# Minibinder variants against the LeuA allosteric domain

The target is a Hoyosellaceae protein containing the allosteric (dimerisation) domain of 2-isopropylmalate synthase, LeuA. Its site is an exposed strand flanked by helices and loops.

Target sequence: MNILHHSPTFHRTRARRDPFEARYGAPLPLGLRDEAAGMSWDMFDQIYSPRRGRYRLEHWRLHHLGSGKAVFEAAVRVDEVPHTSTAVASGPIAALTGMLYELGCNIEIVGLHQRKIGDRTATFLHAERDERRAWSMAINEDPVESSLLAIVAAANRL

Starting design, a 70-residue minibinder: MRYDQVFAFDTFQDQLQARGVDAELSFRFRRGEVPSIRATLQYGDVRVTMVFTSFEDFERTIEAIIEALS

Predicted complex (target, then binder):
């Protein structure tokens, strides 16, 4: 929870670190940093990387066609019901958001950010659905899977 | 523009930071709209926000800024 008030400079006598920077040495995106200021890591992780929700990414494959297009195959559970889709798209993010749209979950990406933390990639996603906005996070060794998991986390928060 | 191209943002942010530029680079995607990259750069008291619908234009512009500050 961000406790900053509209009196912006009065209570800023020292630097504030966000929980991701405290843990990994790299800052959050600015919009998320303000919102998460003062959170413990455990609180931050639970809020922005929820493991509960309607949607779960089970499996995905990407096969490049060599023309700037790819075949994306994914299995997503919606309320524990499996859905499998195969799509030709410009990339895995476009394919997964298209699949979620067809499942009734229209996620728009307001901003997507990535940070390398050692051999892993953190994806931070600012997403919008039906005039509601939320941030989400996912960390994975595969930067593509990191982004897909962040999209699913956003769907579960919105 | 391709989503896998956003994986270069961390490298560009590191290069800009090394030259005194704080950068926020983000990818935006909405259905029915062309994907875009938003770049907000802070250098001293100067702040610039740019929007690109081409990764090539984004890359060329950021590389030119890095070169100019080298």
């Amino acid at each position: 929870m961000n406790i900053l008030h509209h009196s912006p400079t009065f209570h800023r006598t020292r630097a504030r670190r966000d929980p991701f920077e405290a843990r990994y040495g790299a800052p959050l995106p600015l919009g998320l940093r303000d919102e998460a200021a003062g959170m413990s890591w455990d609180m931050f992780d639970q809020i922005y990387s929820p493991r509960r929700g309607r949607y779960r990414l089970e499996h995905w494959r990407l096969h490049h066609l060599g023309s700037g297009k790819a075949v994306f195959e994914a299995a997503v559970r919606v309320d524990e019901v499996p859905h499998t889709s195969t799509a030709v798209a410009s990339g895995p993010i476009a394919a997964l958001t298209g699949m979620l749209y067809e499942l009734g979950c229209n996620i728009e990406i307001v901003g997507l950010h990535q940070r390398k933390i050692g051999d892993r990639t953190a994806t931070f996603l600012h997403a919008e659905r039906d005039e509601r906005r939320a941030w989400s996070m996912a960390i994975n060794e595969d930067p593509v899977e990191s982004s897909l998991l962040a999209i699913v986390a956003a769907a579960n928060r919105l | 523009m391709r989503y896998d191209q956003v994986f270069a943002f961390d490298t560009f942010q590191d290069q800009l930071q090394a030259r005194g530029v704080d950068a926020e680079l983000s990818f935006r995607f909405r259905r029915g709209e062309v994907p875009s990259i938003r770049a907000t750069l802070q250098y001293g008291d100067v702040r610039v926000t740019m929007v690109f619908t081409s990764f090539e234009d984004f890359e060329r512009t950021i590389e030119a800024i890095i070169e100019a500050l080298s």

The binder's first strand pairs with the target's backbone at I109 and L112, while its first helix reaches from target I93 to R115 and K116. All structures and binding effects here come from computation, not measurement.

## Trial 1: F27W

Predicted affinity following F27W turns out higher, and the swap is kept. On the binder's first strand, either residue makes the same backbone hydrogen bond with target L112, so the larger ring's own contacts do not explain the gain. The pose shifts, however, settling binder F29 against target I93 and L112, which may help.

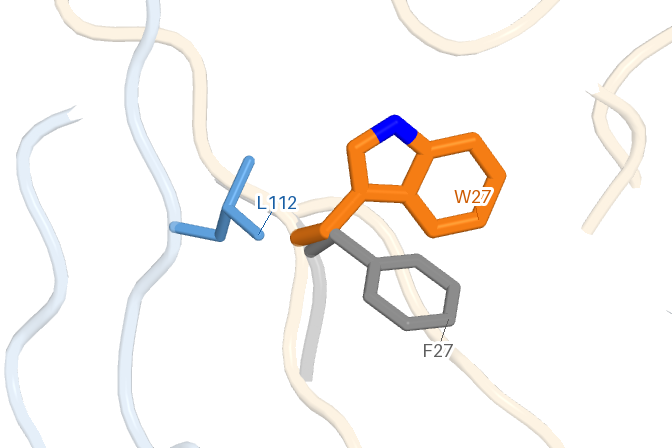
F27W beside target L112, with the old side chain gray, the new one orange and the target blue. Here and below, any dashes link polar atoms that lie close in one sampled model; the description keeps to bonds found in a majority of the models.

## Trial 2: E24D

Engineered into the best design so far, E24D tightens modelled binding and is carried forward. The shorter acid, also on the first strand, stops leaning on target P29 and H113, keeps a hydrogen bond to H113 and adds one to the backbone of target L30. The binder shifts, and its D22 forms a salt bridge with target R33. A shorter reach seems to suit this spot.

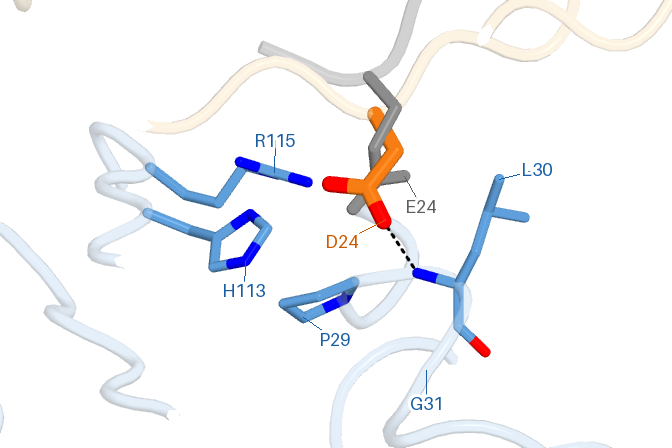
E24D with target P29, L30 and H113.

## Trial 3: D45R

D45R makes for an essentially unchanged binder in the prediction, so D45 stays. Neither side chain steadily touches the target from this loop, which probably explains why reversing the charge matters little, even though the pose moves.

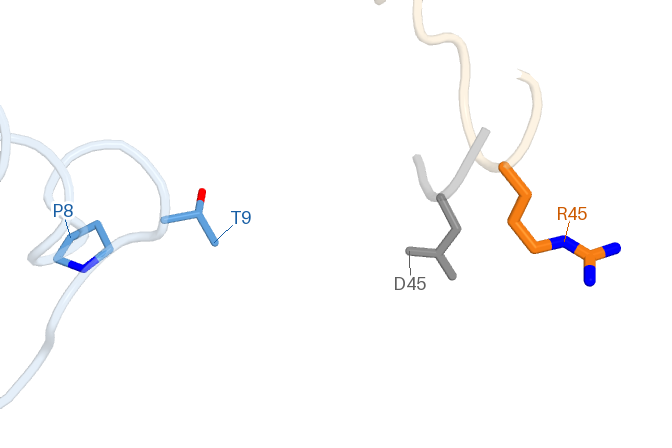
D45R with target P8 and T9.

## Trial 4: R28M

Computed affinity after R28M is about the same, and R28 is retained. Methionine lies against target V110 just as arginine does, suggesting that this strand position uses the side chain's nonpolar length more than its charge.

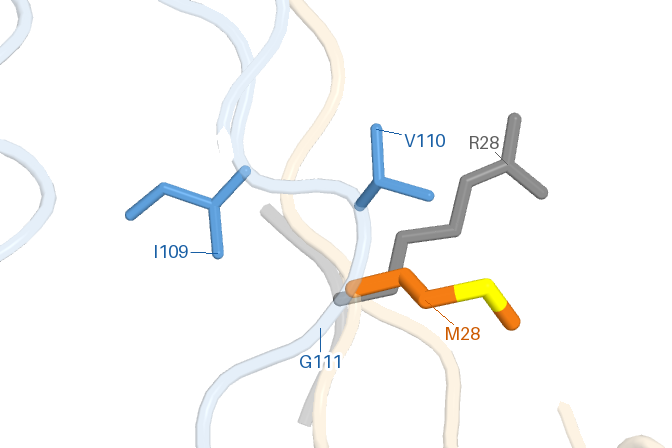
R28M with target I109, V110 and G111.

## Trial 5: D22I and D24Q

Together, D22I and D24Q greatly loosen predicted binding and are dropped. No reliable pose emerges, so I can only reason from what is removed: isoleucine cannot form the salt bridge to target R33, and glutamine puts a longer, neutral group where aspartate bonds to target L30 and H113. Either loss could matter.

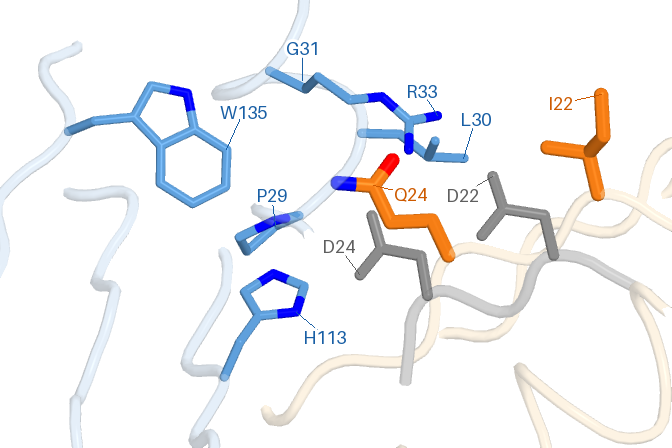
D22I and D24Q with target L30, R33 and H113.

## Trial 6: D24L and D45L

D24L with D45L makes for a far worse predicted binder, and neither is kept. The placement is again uncertain. Leucine cannot reproduce the hydrogen bonds of binder D24, whereas binder D45 has no steady contact to lose. That casts suspicion on position 24 without isolating it.

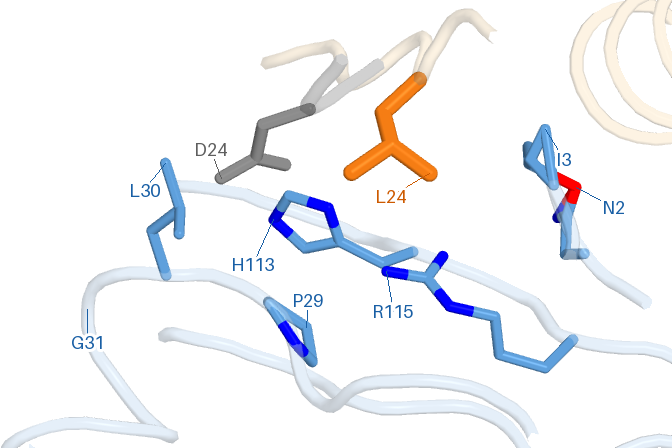
D24L with target P29, L30 and H113.

## Trial 7: D24T

Modelled affinity following D24T alone turns out far lower, so D24 stays. There is no trustworthy pose to inspect, but threonine is neutral and branched, and its hydroxyl apparently cannot replace the carboxylate beside target L30 and H113. A need for an acid fits every variant tried here.

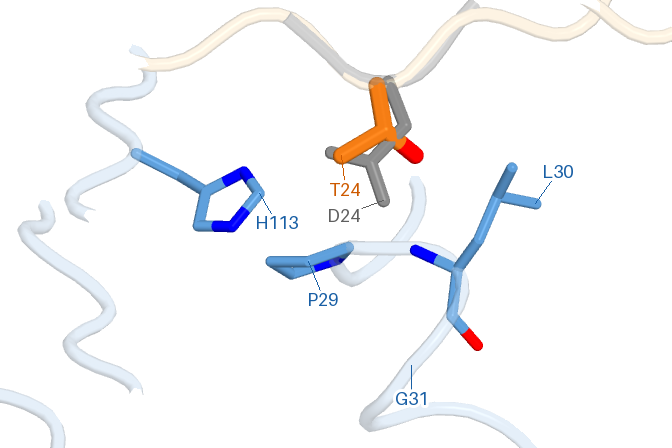
D24T laid onto the earlier design's pose, with target P29, L30, G31 and H113.

## Trial 8: F29W and R31M

Built into the best design so far, F29W and R31M sharply weaken computed binding and are set aside. Binder F29 sits against target I93, I109 and L112, and binder R31, in the following loop, against target Y101. Tryptophan may be too bulky, or methionine a poor substitute for arginine; without a dependable pose, both remain guesses.

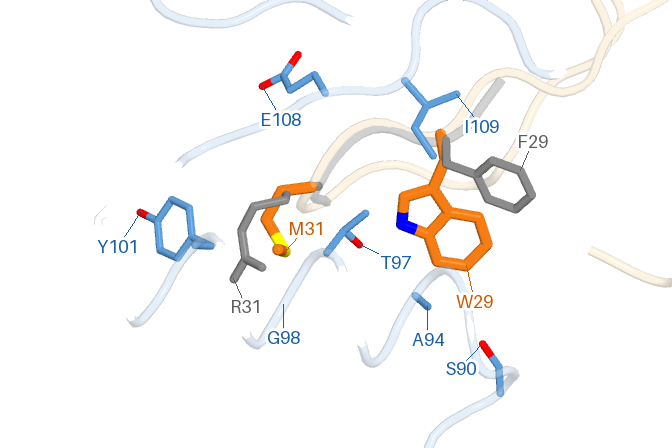
F29W and R31M with target A94, Y101 and I109.

## Trial 9: Y3D and W27F

Y3D with W27F is predicted to make a far better binder, and both are carried forward. In the binder's first helix, Y3 rests on target Q114, P143 and V144. After a shift in pose, D3 instead meets target G91 and I93 and hydrogen-bonds to the backbone of I93 and A94. These two lie at the start of a helix, where free amide groups welcome a carboxylate.

The restored binder F27 keeps its backbone bond with target L112. Helix capping is an attractive explanation, but the two swaps are not tested separately in this design.

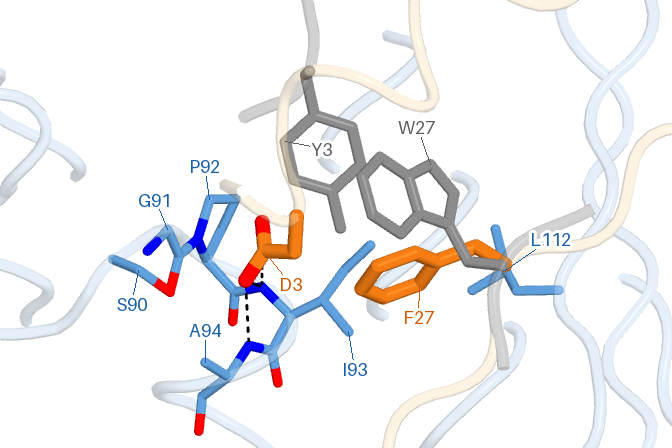
Y3D and W27F, the old binder laid onto the new pose, with target G91, I93, A94 and L112.

## Trial 10: D3Y and R31Y

Predicted affinity after D3Y and R31Y is far lower, and both are discarded. Binder Y3 touches target I93 and I109 but loses the capping hydrogen bonds, while Y31 only grazes target Y101, on which arginine rests. The pose also moves, costing binder D10 and Q13 their packing against target R115. Either swap may contribute.

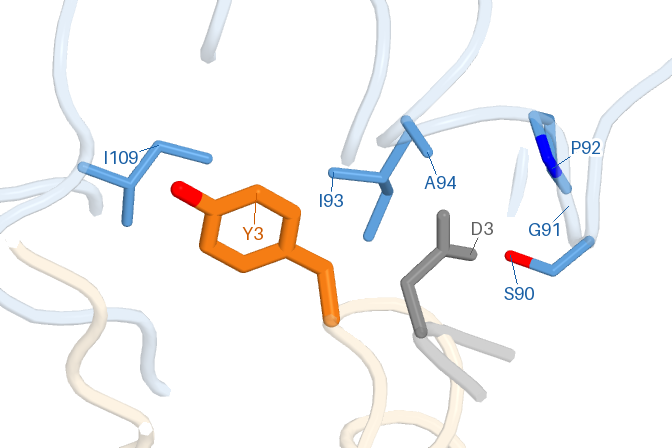
D3Y with target G91, I93, A94 and I109.

## Trial 11: Q17E and F29L

Introducing Q17E and F29L tightens modelled binding, and the pair is kept. On the binder's helix, Q17 scarcely reaches target R115, whereas E17 forms a salt bridge with it and touches target P27. On the strand, L29 retains phenylalanine's contacts with target A94 and I109 and adds I93. Charge pairing, a snugger nonpolar fit or both could account for the gain.

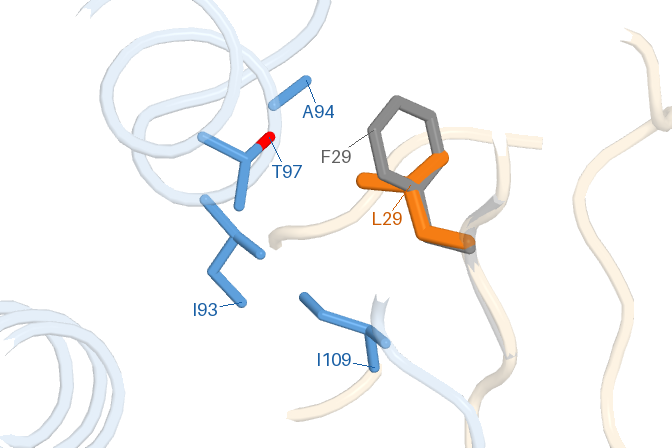
F29L with target I93, A94, T97 and I109.

## Trial 12: R30K and R31K

R30K with R31K leaves the expected binding about unchanged, so the arginines stay. Binder K30 keeps the contact with target E108, the salt bridge to E128 and the uneasy proximity to R133. Binder K31 still lies on target Y101 and adds a hydrogen bond from its backbone to E108. Either long, basic side chain appears to serve this loop.

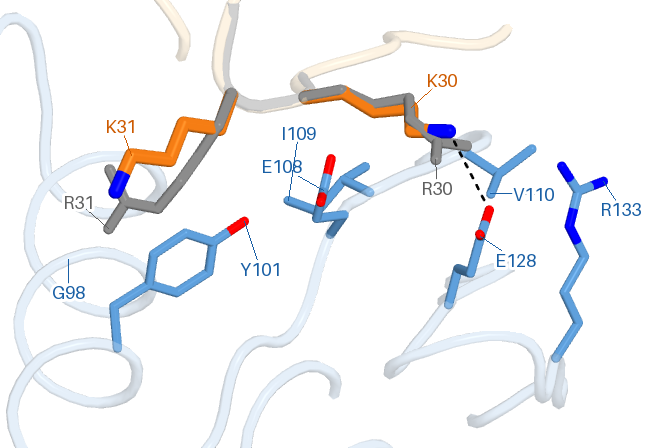
R30K and R31K with target Y101, E108, E128 and R133.

## Trial 13: L29G and R31Y

Computed affinity following L29G and R31Y falls steeply, and neither is adopted. Glycine preserves the backbone bond with target I109 but has no side chain to cover I93, A94 and I109. Tyrosine again only brushes target Y101. Both positions lose packing, so the cost cannot be assigned to one.

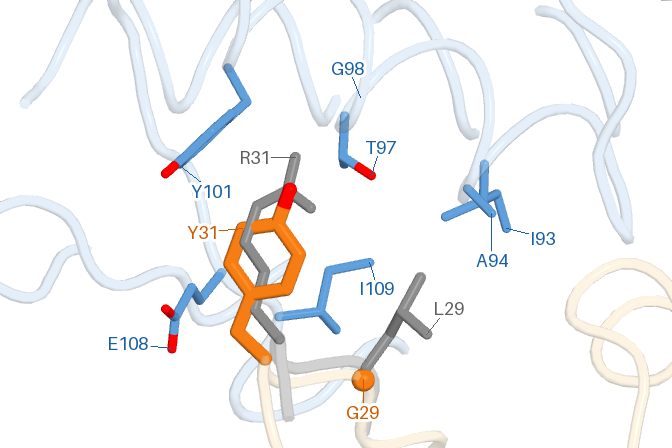
L29G and R31Y with target I93, A94, Y101 and I109.

## Trial 14: F9Y

Placed in the best design so far, F9Y loosens predicted binding, so F9 stays. This helix position is peripheral: phenylalanine skims target L112 and Q114, tyrosine only L112. Elsewhere, binder F7 and F27 gain contacts while E17 loses target P27. These mixed changes do not clearly explain the decline.

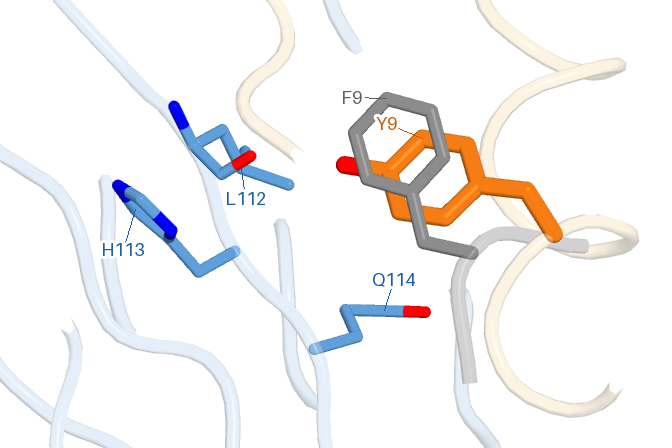
F9Y with target L112, H113 and Q114.

## Trial 15: S26D

S26D makes for a far worse binder in the model and is dropped. Serine hardly touches the target strand, whereas aspartate contacts target G111 and hydrogen-bonds to H113. Yet binder E17, R28 and L29 lose their contacts with target P27, V110 and I93, respectively. Accommodating a larger, charged group mid-strand may disturb the fit elsewhere.

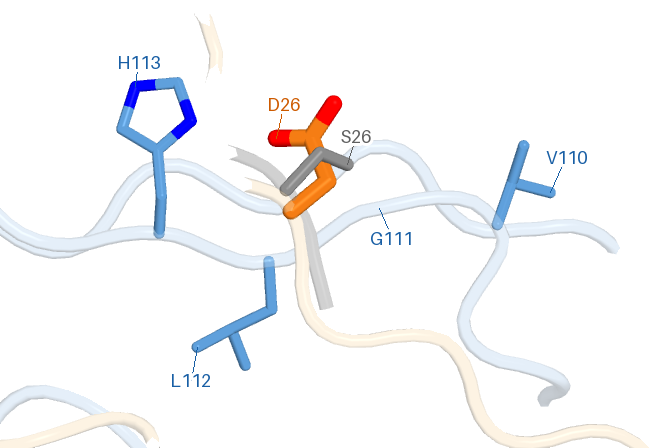
S26D with target V110, G111, L112 and H113.

## Trial 16: R31L and G44M

Predicted affinity with R31L and G44M turns out much lower, and neither is kept. Binder L31 meets target E108 instead of Y101, and binder L29 loses target I93. Loop position 44 has no steady target contact before or after. Losing Y101 may matter, but replacing a loop glycine could also strain the binder itself.

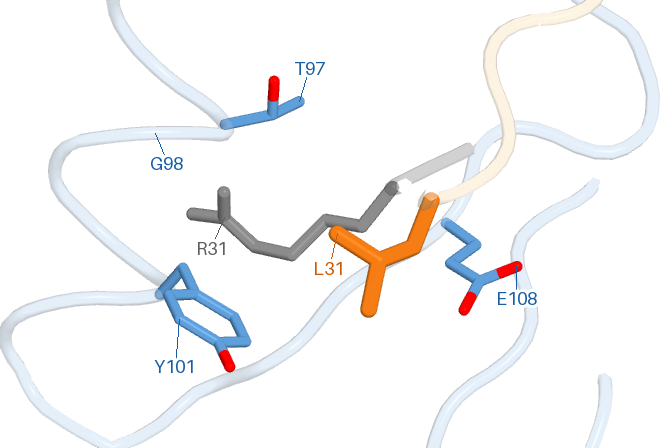
R31L with target Y101 and E108.

## Trial 17: D22Y and S26H

Added together, D22Y and S26H greatly loosen computed binding and are discarded. Tyrosine trades the salt bridge with target R33 for contact with target L30, and histidine presses on target G111 and H113, which serine only skims. Binder D10 also loses its salt bridge to target R115. Lost charge pairing and mid-strand crowding are both plausible causes.

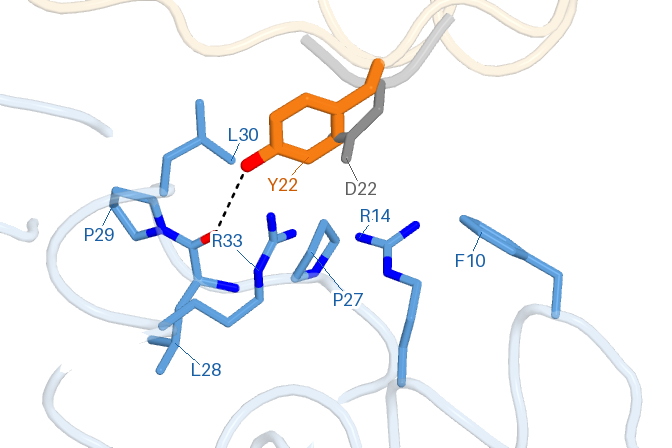
D22Y with target L30 and R33.

## The design with Y3D, Q17E, E24D and F29L

The best design overall comes from trial 11. It is predicted to bind far better than the start, with a confidently modelled interface.

Final sequence: MRDDQVFAFDTFQDQLEARGVDADLSFRLRRGEVPSIRATLQYGDVRVTMVFTSFEDFERTIEAIIEALS

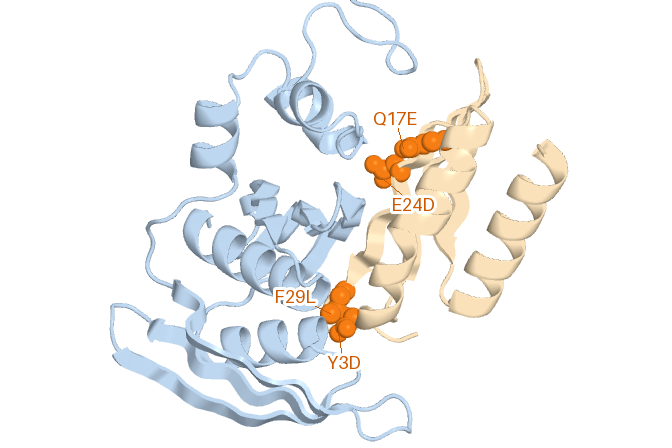
The whole final complex, with the target pale blue, the binder pale orange and side chains that differ from the start as orange spheres.

## What this target wants from a binder

The predictions favor a binder strand that pairs through positions 25, 27 and 29 with target H113, L112 and I109, flanked by well-placed acids. The clearest preference is for aspartate at binder 24, by the backbone of target L30. Paired swaps also support aspartate at 3 to cap the target helix at I93 and A94, aspartate at 22 facing target R33, and glutamate at 17, which joins binder D10 and D14 around target R115.

Nonpolar contact comes from binder F7 on target P143 and V144, and from a moderately sized side chain at 29, such as leucine, against target I93, A94 and I109. Arginine or lysine suits binder 30 and 31, beside target E128 and Y101.

The predictions disfavor neutral residues at binder 24, tyrosine at 9, and aspartate in place of the small serine at 26. Histidine at 26, glycine or tryptophan at 29 and uncharged residues at 31 also look best avoided, though each is seen only alongside another swap.